# Antibody Fv design against the mitochondrial 10 kDa heat shock protein

The target was the mitochondrial 10 kDa heat shock protein from Bilateria.

Target sequence: IKFLPLFDRVLVERFTAETVTKGGIMLPEKSQGKVLQATVVAVGPGSVTQKGEIHPVSVKVGEKVLLPEYGGTKVILDDKDYFLFRDADILGKYVE

Starting Fv, numbered sequentially along each chain: VH: QVQLQQSDAELVKPGASVKISCKASGYTLPIFLMHWVKQKPEQGLEWIGYIAVYNGDTKYNEKFKGKATLTADKSSSTAYMQLNSLTSEDSAVYFCKMFPQRYWGQGTTLTVSS VL: DIVMTQSQKFMSTSLGNRVSVTCKASQNILAPLAWFQQKPGQSPKTLIYSASKRYSGVPDRFTGSGSGTDFTLTINNVQSEDLAEYFCQQEMMLPETFGGGTKLEIK

Modelled complex:
């Protein structure tokens, strides 16, 4: 099964909070807090304007982004969690 | 399951060029980057660059600009790395690595010998 | 370029023990840090991504921790098949860079 984001949708991989304390004790996943930073893993072709032109998404695969506190749709591929957002809902990207 | 199949080992003379291939199959995300990595036993691992197989976009480590050229054939899901003006310093094992599905190819050994 | 330092090049342990492999970044990389295992004559195998997420098919005795500059791969209940070299890799900034590796020996 293959997944392609449609239109202006952007698939991301969230950064993960620490899962092990300094003493090596495993933290439960529910205690890891909200993660708002992510890496772009796939992008749709963009939205179509009224003139039929493609307005591409603002981010590229591999870029690091800041996500809104809420929203996004979880997508599970190969037992890994990804999240799908609209381009316009992504708050920003980190530049080098 | 993802498989990355690289082309066979190469023995070449200094000054020649070589083109190493990496064919991807079994992926669930057809939008992916193909990274290339050089490994020498005493010098460790170096990132060469990547190509976005779906659209041809590339990024290079400055150390390899002019040495490596990355291309791809989207229809066959194959990435290529051409290495030019080979010297003994280019002798290494070269790996491809997919992102975001983080699988590695089996490696291609390049030996540059007069 | 971000320098990734694995300060211990060799580690020796016994079956069933717990070992920790460390990796330090020369600057804050947040969480995009991978660990991979390489056995002699074999292709690398990704164990951990995003500092702490286990990759598909990786036993739960492998755990990753840390963020920012200090990262740790912990192997609990070491098995004979864990004889390998372990590398960290930062994926935050280009060029991506690698630790020098840590070879694990099992007595």

All structures and binding effects described here came from computational prediction, and none was measured.

## The heavy-chain loops

The first mutant, heavy-chain Tyr27Asp, ranked far lower than the starting design, which served as the template. Tyr27, in CDR-H1, had rested against target Lys2, whereas the mutant could not be placed on the target with confidence. An aspartate near a lysine might seem a natural pairing, but lysine also has a long hydrocarbon stem that can lie along an aromatic ring. A short carboxylate probably could not replace that surface.

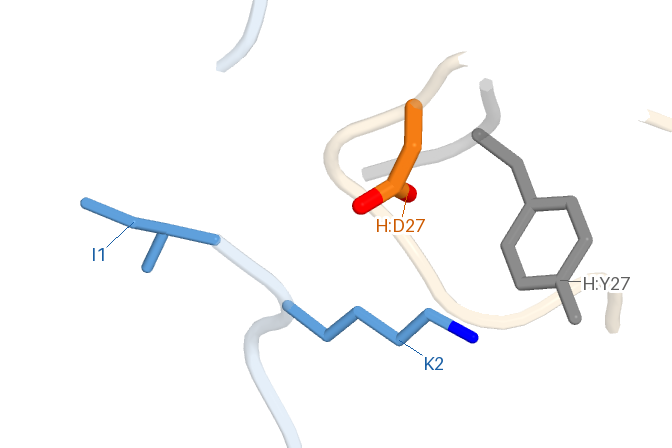
Heavy-chain Tyr27Asp beside target Ile1 and Lys2, with the old side chain in gray, the new one in orange and target residues in blue. Only one of the repeated predictions is pictured each time, with dashes for its possible hydrogen bonds; the text counts only contacts that most of the models share.

Heavy-chain Tyr54Trp, in CDR-H2, also ranked far below the template. The tyrosine had packed against target Val61, and with tryptophan no reliable binding pose emerged. Both side chains are aromatic, so the larger, differently shaped indole may simply have fitted poorly beside the valine.

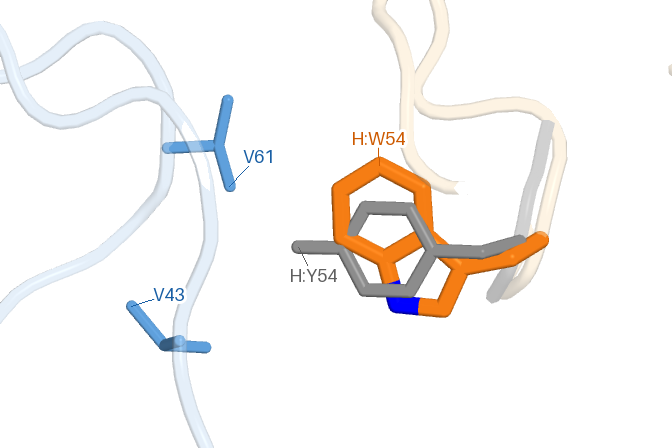
Heavy-chain Tyr54Trp with target Val43 and Val61.

With heavy-chain Pro100Gly, the design ranked much lower. This CDR-H3 proline had lain against target Val41, and the glycine mutant's position on the target was uncertain. Proline supplies a nonpolar ring and restrains the backbone, while glycine does neither. Lost packing and a looser loop were both plausible causes.

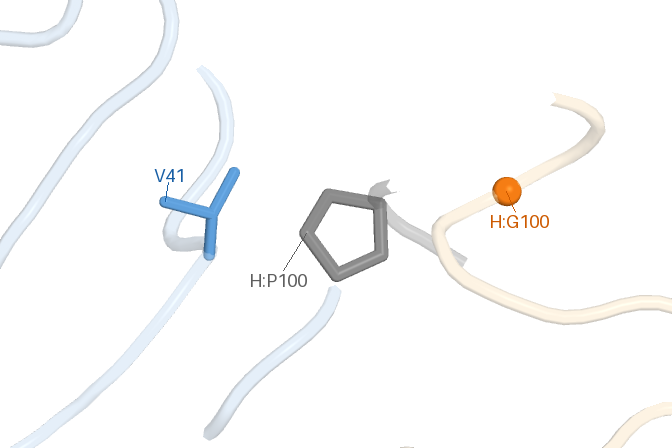
Heavy-chain Pro100Gly, laid onto the template's pose, with target Val41.

## CDR-L2 and target Lys80

Light-chain Tyr55Asp ranked higher and became the new template. Tyr55 had packed against target Lys80, and the aspartate formed a salt bridge with that lysine, which likely accounted for the gain. The same exchange near target Lys2 had gone the other way. Whether a lysine is better met by a ring or an acid probably depends on whether the position faces its stem or can reach its charged tip.

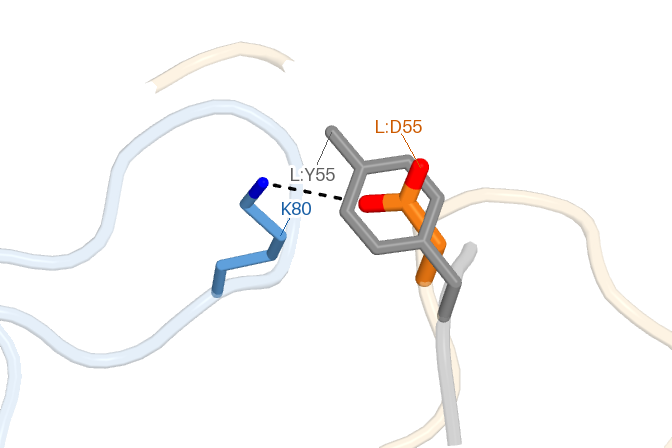
Light-chain Tyr55Asp with target Lys80.

## The nonpolar patch around target Val41 and Val61

The heavy-chain Leu33Tyr mutant ranked far lower than the new template. Leu33, in CDR-H1, had met target Val61 in a simple aliphatic contact, and the mutant yielded no trustworthy complex. Tyrosine is longer, more rigid and tipped with a hydroxyl, so it may have crowded a space suited to leucine.

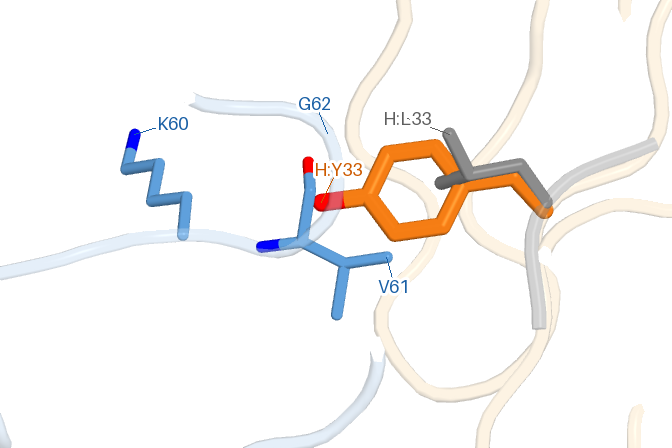
Heavy-chain Leu33Tyr, laid onto the template's pose, with target Lys60, Val61 and Gly62.

Heavy-chain Phe99Ile likewise ranked much lower. From CDR-H3, the phenylalanine had spread across target Thr39, Val41 and Val61, but the isoleucine mutant lacked a dependable pose. Hydrophobicity alone was apparently insufficient, since isoleucine retained it while giving up the reach and flat face of the ring.

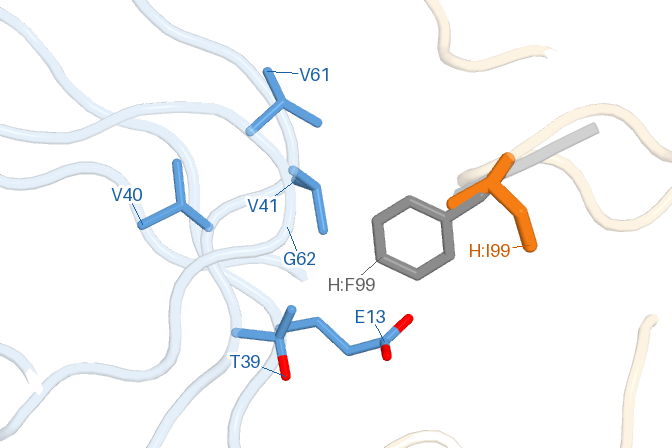
Heavy-chain Phe99Ile, laid onto the template's pose, with target residues including Thr39, Val41 and Val61.

Heavy-chain Phe99Ser ranked far lower too. Again the model could not settle on a complex, and a small polar serine offered little to cover the threonine and valines that phenylalanine had touched. Together, the two mutations suggested that this strand surface of the target needed a broad nonpolar partner.

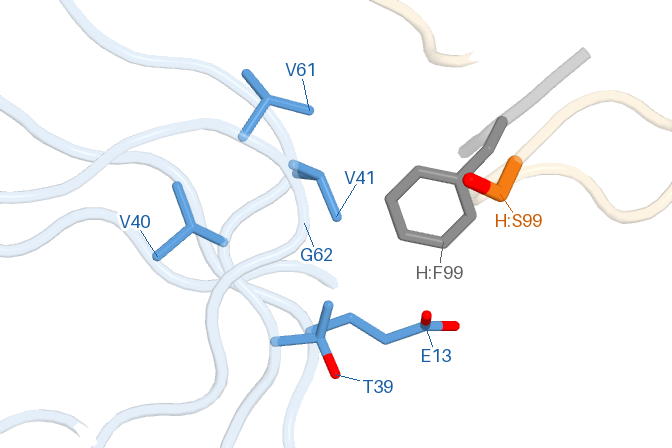
Heavy-chain Phe99Ser with target residues including Thr39, Val41 and Val61.

## The light chain near target Phe15 and Glu96

A mutant combining light-chain Pro32Lys and Ser52Gly ranked far below the template. Pro32, in CDR-L1, had packed against target Phe15 and Lys64, while Ser52, in CDR-L2, had made no consistent contact. No convincing pose remained. Putting a positive charge near Lys64 in place of a compact ring was a plausible cause, but glycine could also have loosened CDR-L2, and neither mutation was tested alone.

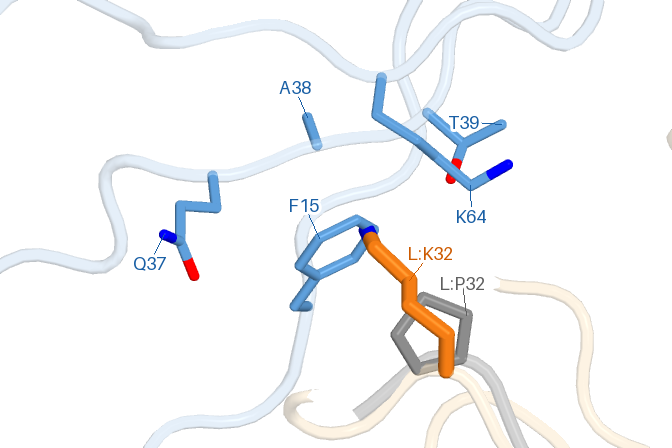
Light-chain Pro32Lys, laid onto the template's pose, with target residues including Phe15 and Lys64.

The pairing of light-chain Leu30Phe and Leu94Thr ranked higher, and both mutations were carried into the template. In CDR-L1, Phe30 packed against target Phe15 as the leucine had, now as one aromatic ring against another. In CDR-L3, Leu94 had had no lasting contact, but Thr94 hydrogen-bonded to target Glu96 through both its backbone and its side chain.

Elsewhere, heavy-chain Lys59 gained a salt bridge to Glu96, and heavy-chain Asp57 lost its bridge to target Lys60. Either the aromatic packing or the new polar contacts could have helped, and the credit could not be divided between the mutations.

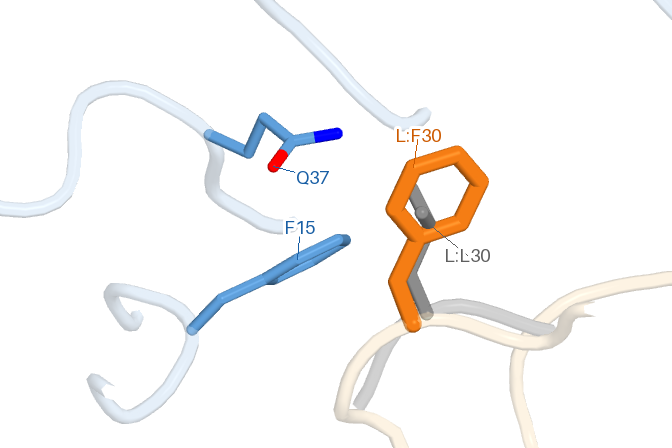
Light-chain Leu30Phe with target Phe15 and Gln37.

## CDR-H1 and the target's N-terminal segment

Introduced into this updated template, heavy-chain Tyr27Asp again ranked far lower. The tyrosine's packing against target Lys2 disappeared, and the aspartate found no stable partner. The losses extended along the loop: heavy-chain Thr28 gave up its backbone-to-backbone hydrogen bond with target Phe3, and heavy-chain Leu29 no longer touched target Phe3 or Leu11. This suggested that the ring helped hold CDR-H1 against the target's N-terminal segment.

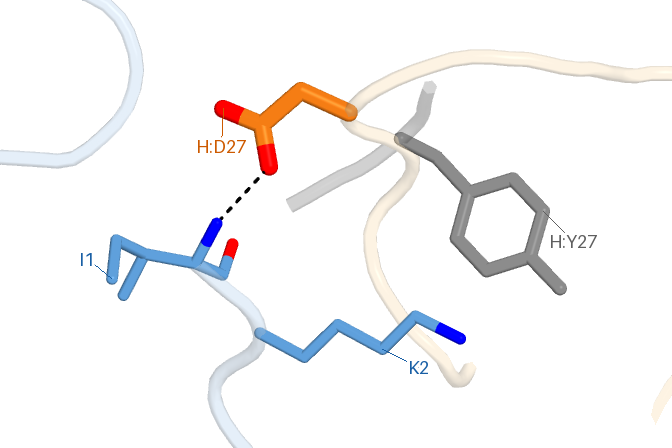
Heavy-chain Tyr27Asp with target Ile1 and Lys2.

## The light-chain framework

Light-chain Tyr49Asn ranked much lower than the template. Although it belongs to the framework, Tyr49 had packed against target Glu13 and Lys80, and the asparagine mutant had no well-defined placement. Charged residues have methylene groups that a ring can cover. Asparagine was probably too short and polar to do the same.

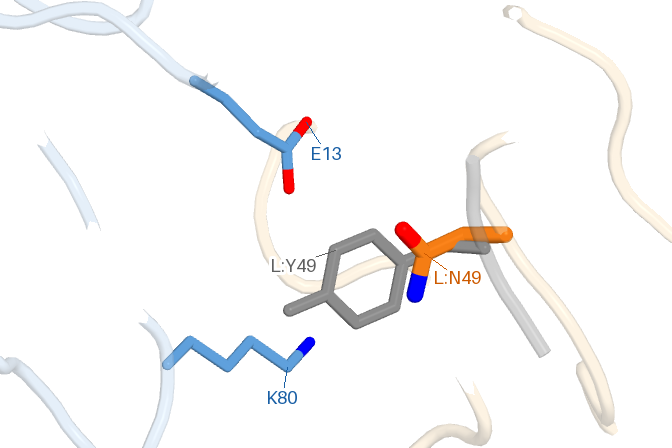
Light-chain Tyr49Asn with target Glu13 and Lys80.

## The heavy chain near target Ala42, Val43 and Val61

Heavy-chain Ile31Gln ranked higher and was adopted as the template. In CDR-H1, the isoleucine had packed against target Leu4 and Ala42. Glutamine gave up Leu4, kept Ala42 and added a hydrogen bond to the backbone of target Val43. Its methylenes could preserve some packing while its amide reached a polar backbone group, a likely reason for the gain. The salt bridge from heavy-chain Asp57 to target Lys60 also returned, while heavy-chain Leu29 lost contact with target Leu11.

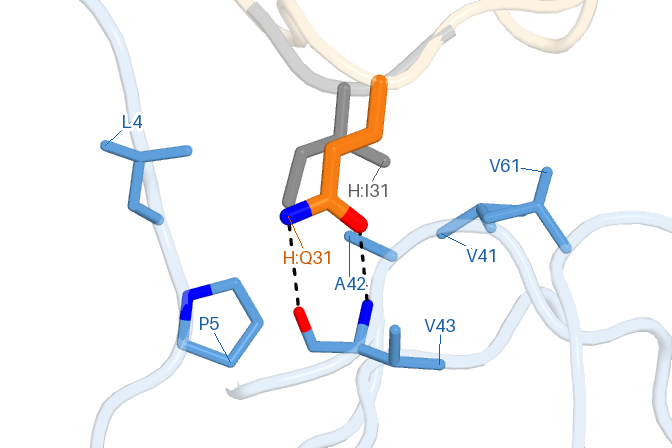
Heavy-chain Ile31Gln with target residues including Leu4, Ala42 and Val43.

Heavy-chain Tyr54Phe ranked about level with the template and was not kept. Phenylalanine packed against target Val61 just as tyrosine had, so the hydroxyl appeared dispensable. Set beside the tryptophan result, this pointed to a preference for a six-membered ring. The bridge between heavy-chain Asp57 and target Lys60 was lost again without a clear penalty, suggesting that it contributed little.

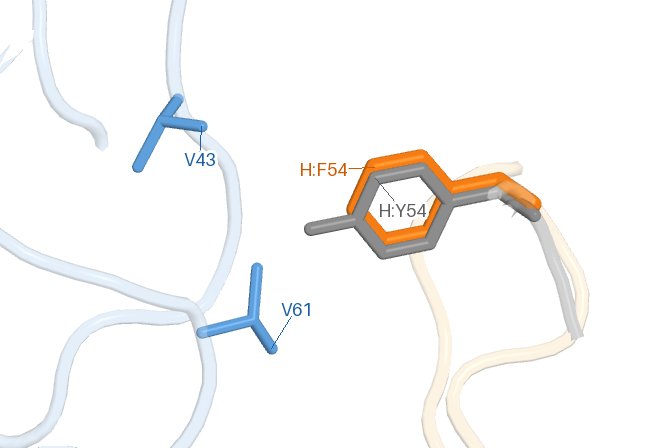
Heavy-chain Tyr54Phe with target Val43 and Val61.

## Loop contacts near target Asp78, Lys2 and Phe15

Light-chain Ser56Ala left the ranking essentially unchanged, and the template kept its serine. That CDR-L2 residue had hydrogen-bonded to the backbone of target Asp78, which alanine only grazed. A hydrogen bond that merely replaces one to water can add little to predicted affinity, and that may have been the case here.

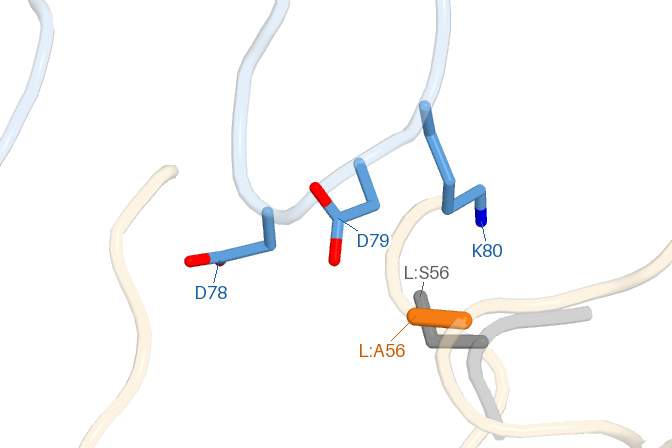
Light-chain Ser56Ala with target Asp78, Asp79 and Lys80.

Heavy-chain Tyr27Leu together with light-chain Ala31Leu ranked lower and was not carried forward. Where tyrosine had packed against target Lys2, heavy-chain Leu27 only brushed Ile1 and Lys2. Light-chain Leu31 kept the alanine's contact with target Phe15 and also reached Val35, and heavy-chain Thr28 gained packing against target Leu77. These added contacts did not translate into a better design. Losing the ring at heavy-chain position 27 would fit the aspartate results, although this mutant could not separate the effects of its two mutations.

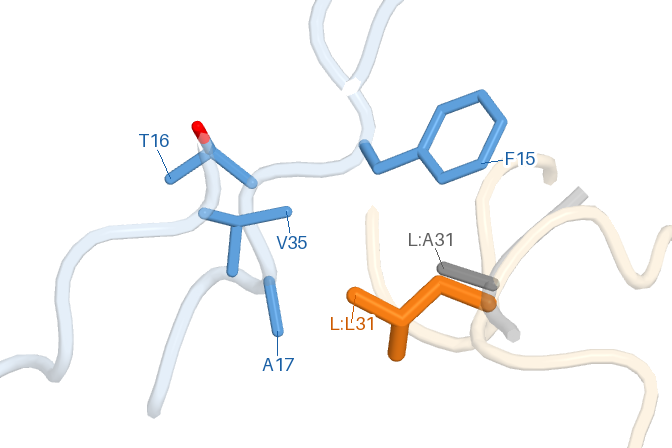
Light-chain Ala31Leu with target residues including Phe15 and Val35.

## The interface as a whole

The best design carried heavy-chain Ile31Gln and light-chain Leu30Phe, Tyr55Asp and Leu94Thr. It ranked far higher than the starting design, and its interface was predicted with confidence.

Final Fv: VH: QVQLQQSDAELVKPGASVKISCKASGYTLPQFLMHWVKQKPEQGLEWIGYIAVYNGDTKYNEKFKGKATLTADKSSSTAYMQLNSLTSEDSAVYFCKMFPQRYWGQGTTLTVSS VL: DIVMTQSQKFMSTSLGNRVSVTCKASQNIFAPLAWFQQKPGQSPKTLIYSASKRDSGVPDRFTGSGSGTDFTLTINNVQSEDLAEYFCQQEMMTPETFGGGTKLEIK

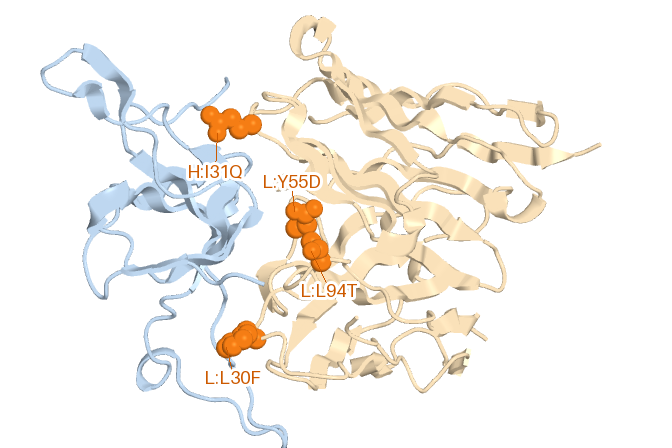
The final complex, with the target in pale blue, the binder in pale orange and the side chains that differ from the start as orange spheres.

The predictions favored closely fitted nonpolar side chains over target Thr39, Val41 and Val61. On the heavy chain, that meant a broad ring at Phe99, proline at position 100, leucine at 33, and tyrosine or phenylalanine at 54. They also favored rings against the stems of charged target residues, with heavy-chain Tyr27 on Lys2 and light-chain Tyr49 on Glu13 and Lys80.

Polar side chains were favored where they reached a specific partner: an acid at light-chain position 55 for target Lys80, and a glutamine at heavy-chain position 31 for the backbone of target Val43. Light-chain Phe30 on target Phe15 and Thr94 at target Glu96 were supported only as a pair. The hydroxyls of heavy-chain Tyr54 and light-chain Ser56 appeared optional.

The changes to avoid, by these predictions, were shrinking the rings at heavy-chain positions 27, 99 and 100 or light-chain position 49, and adding bulk at heavy-chain positions 33 and 54. Less certainly, a positive charge at light-chain position 32, beside target Lys64, was also disfavored. A nearby opposite charge was not reason enough to replace a well-packed ring.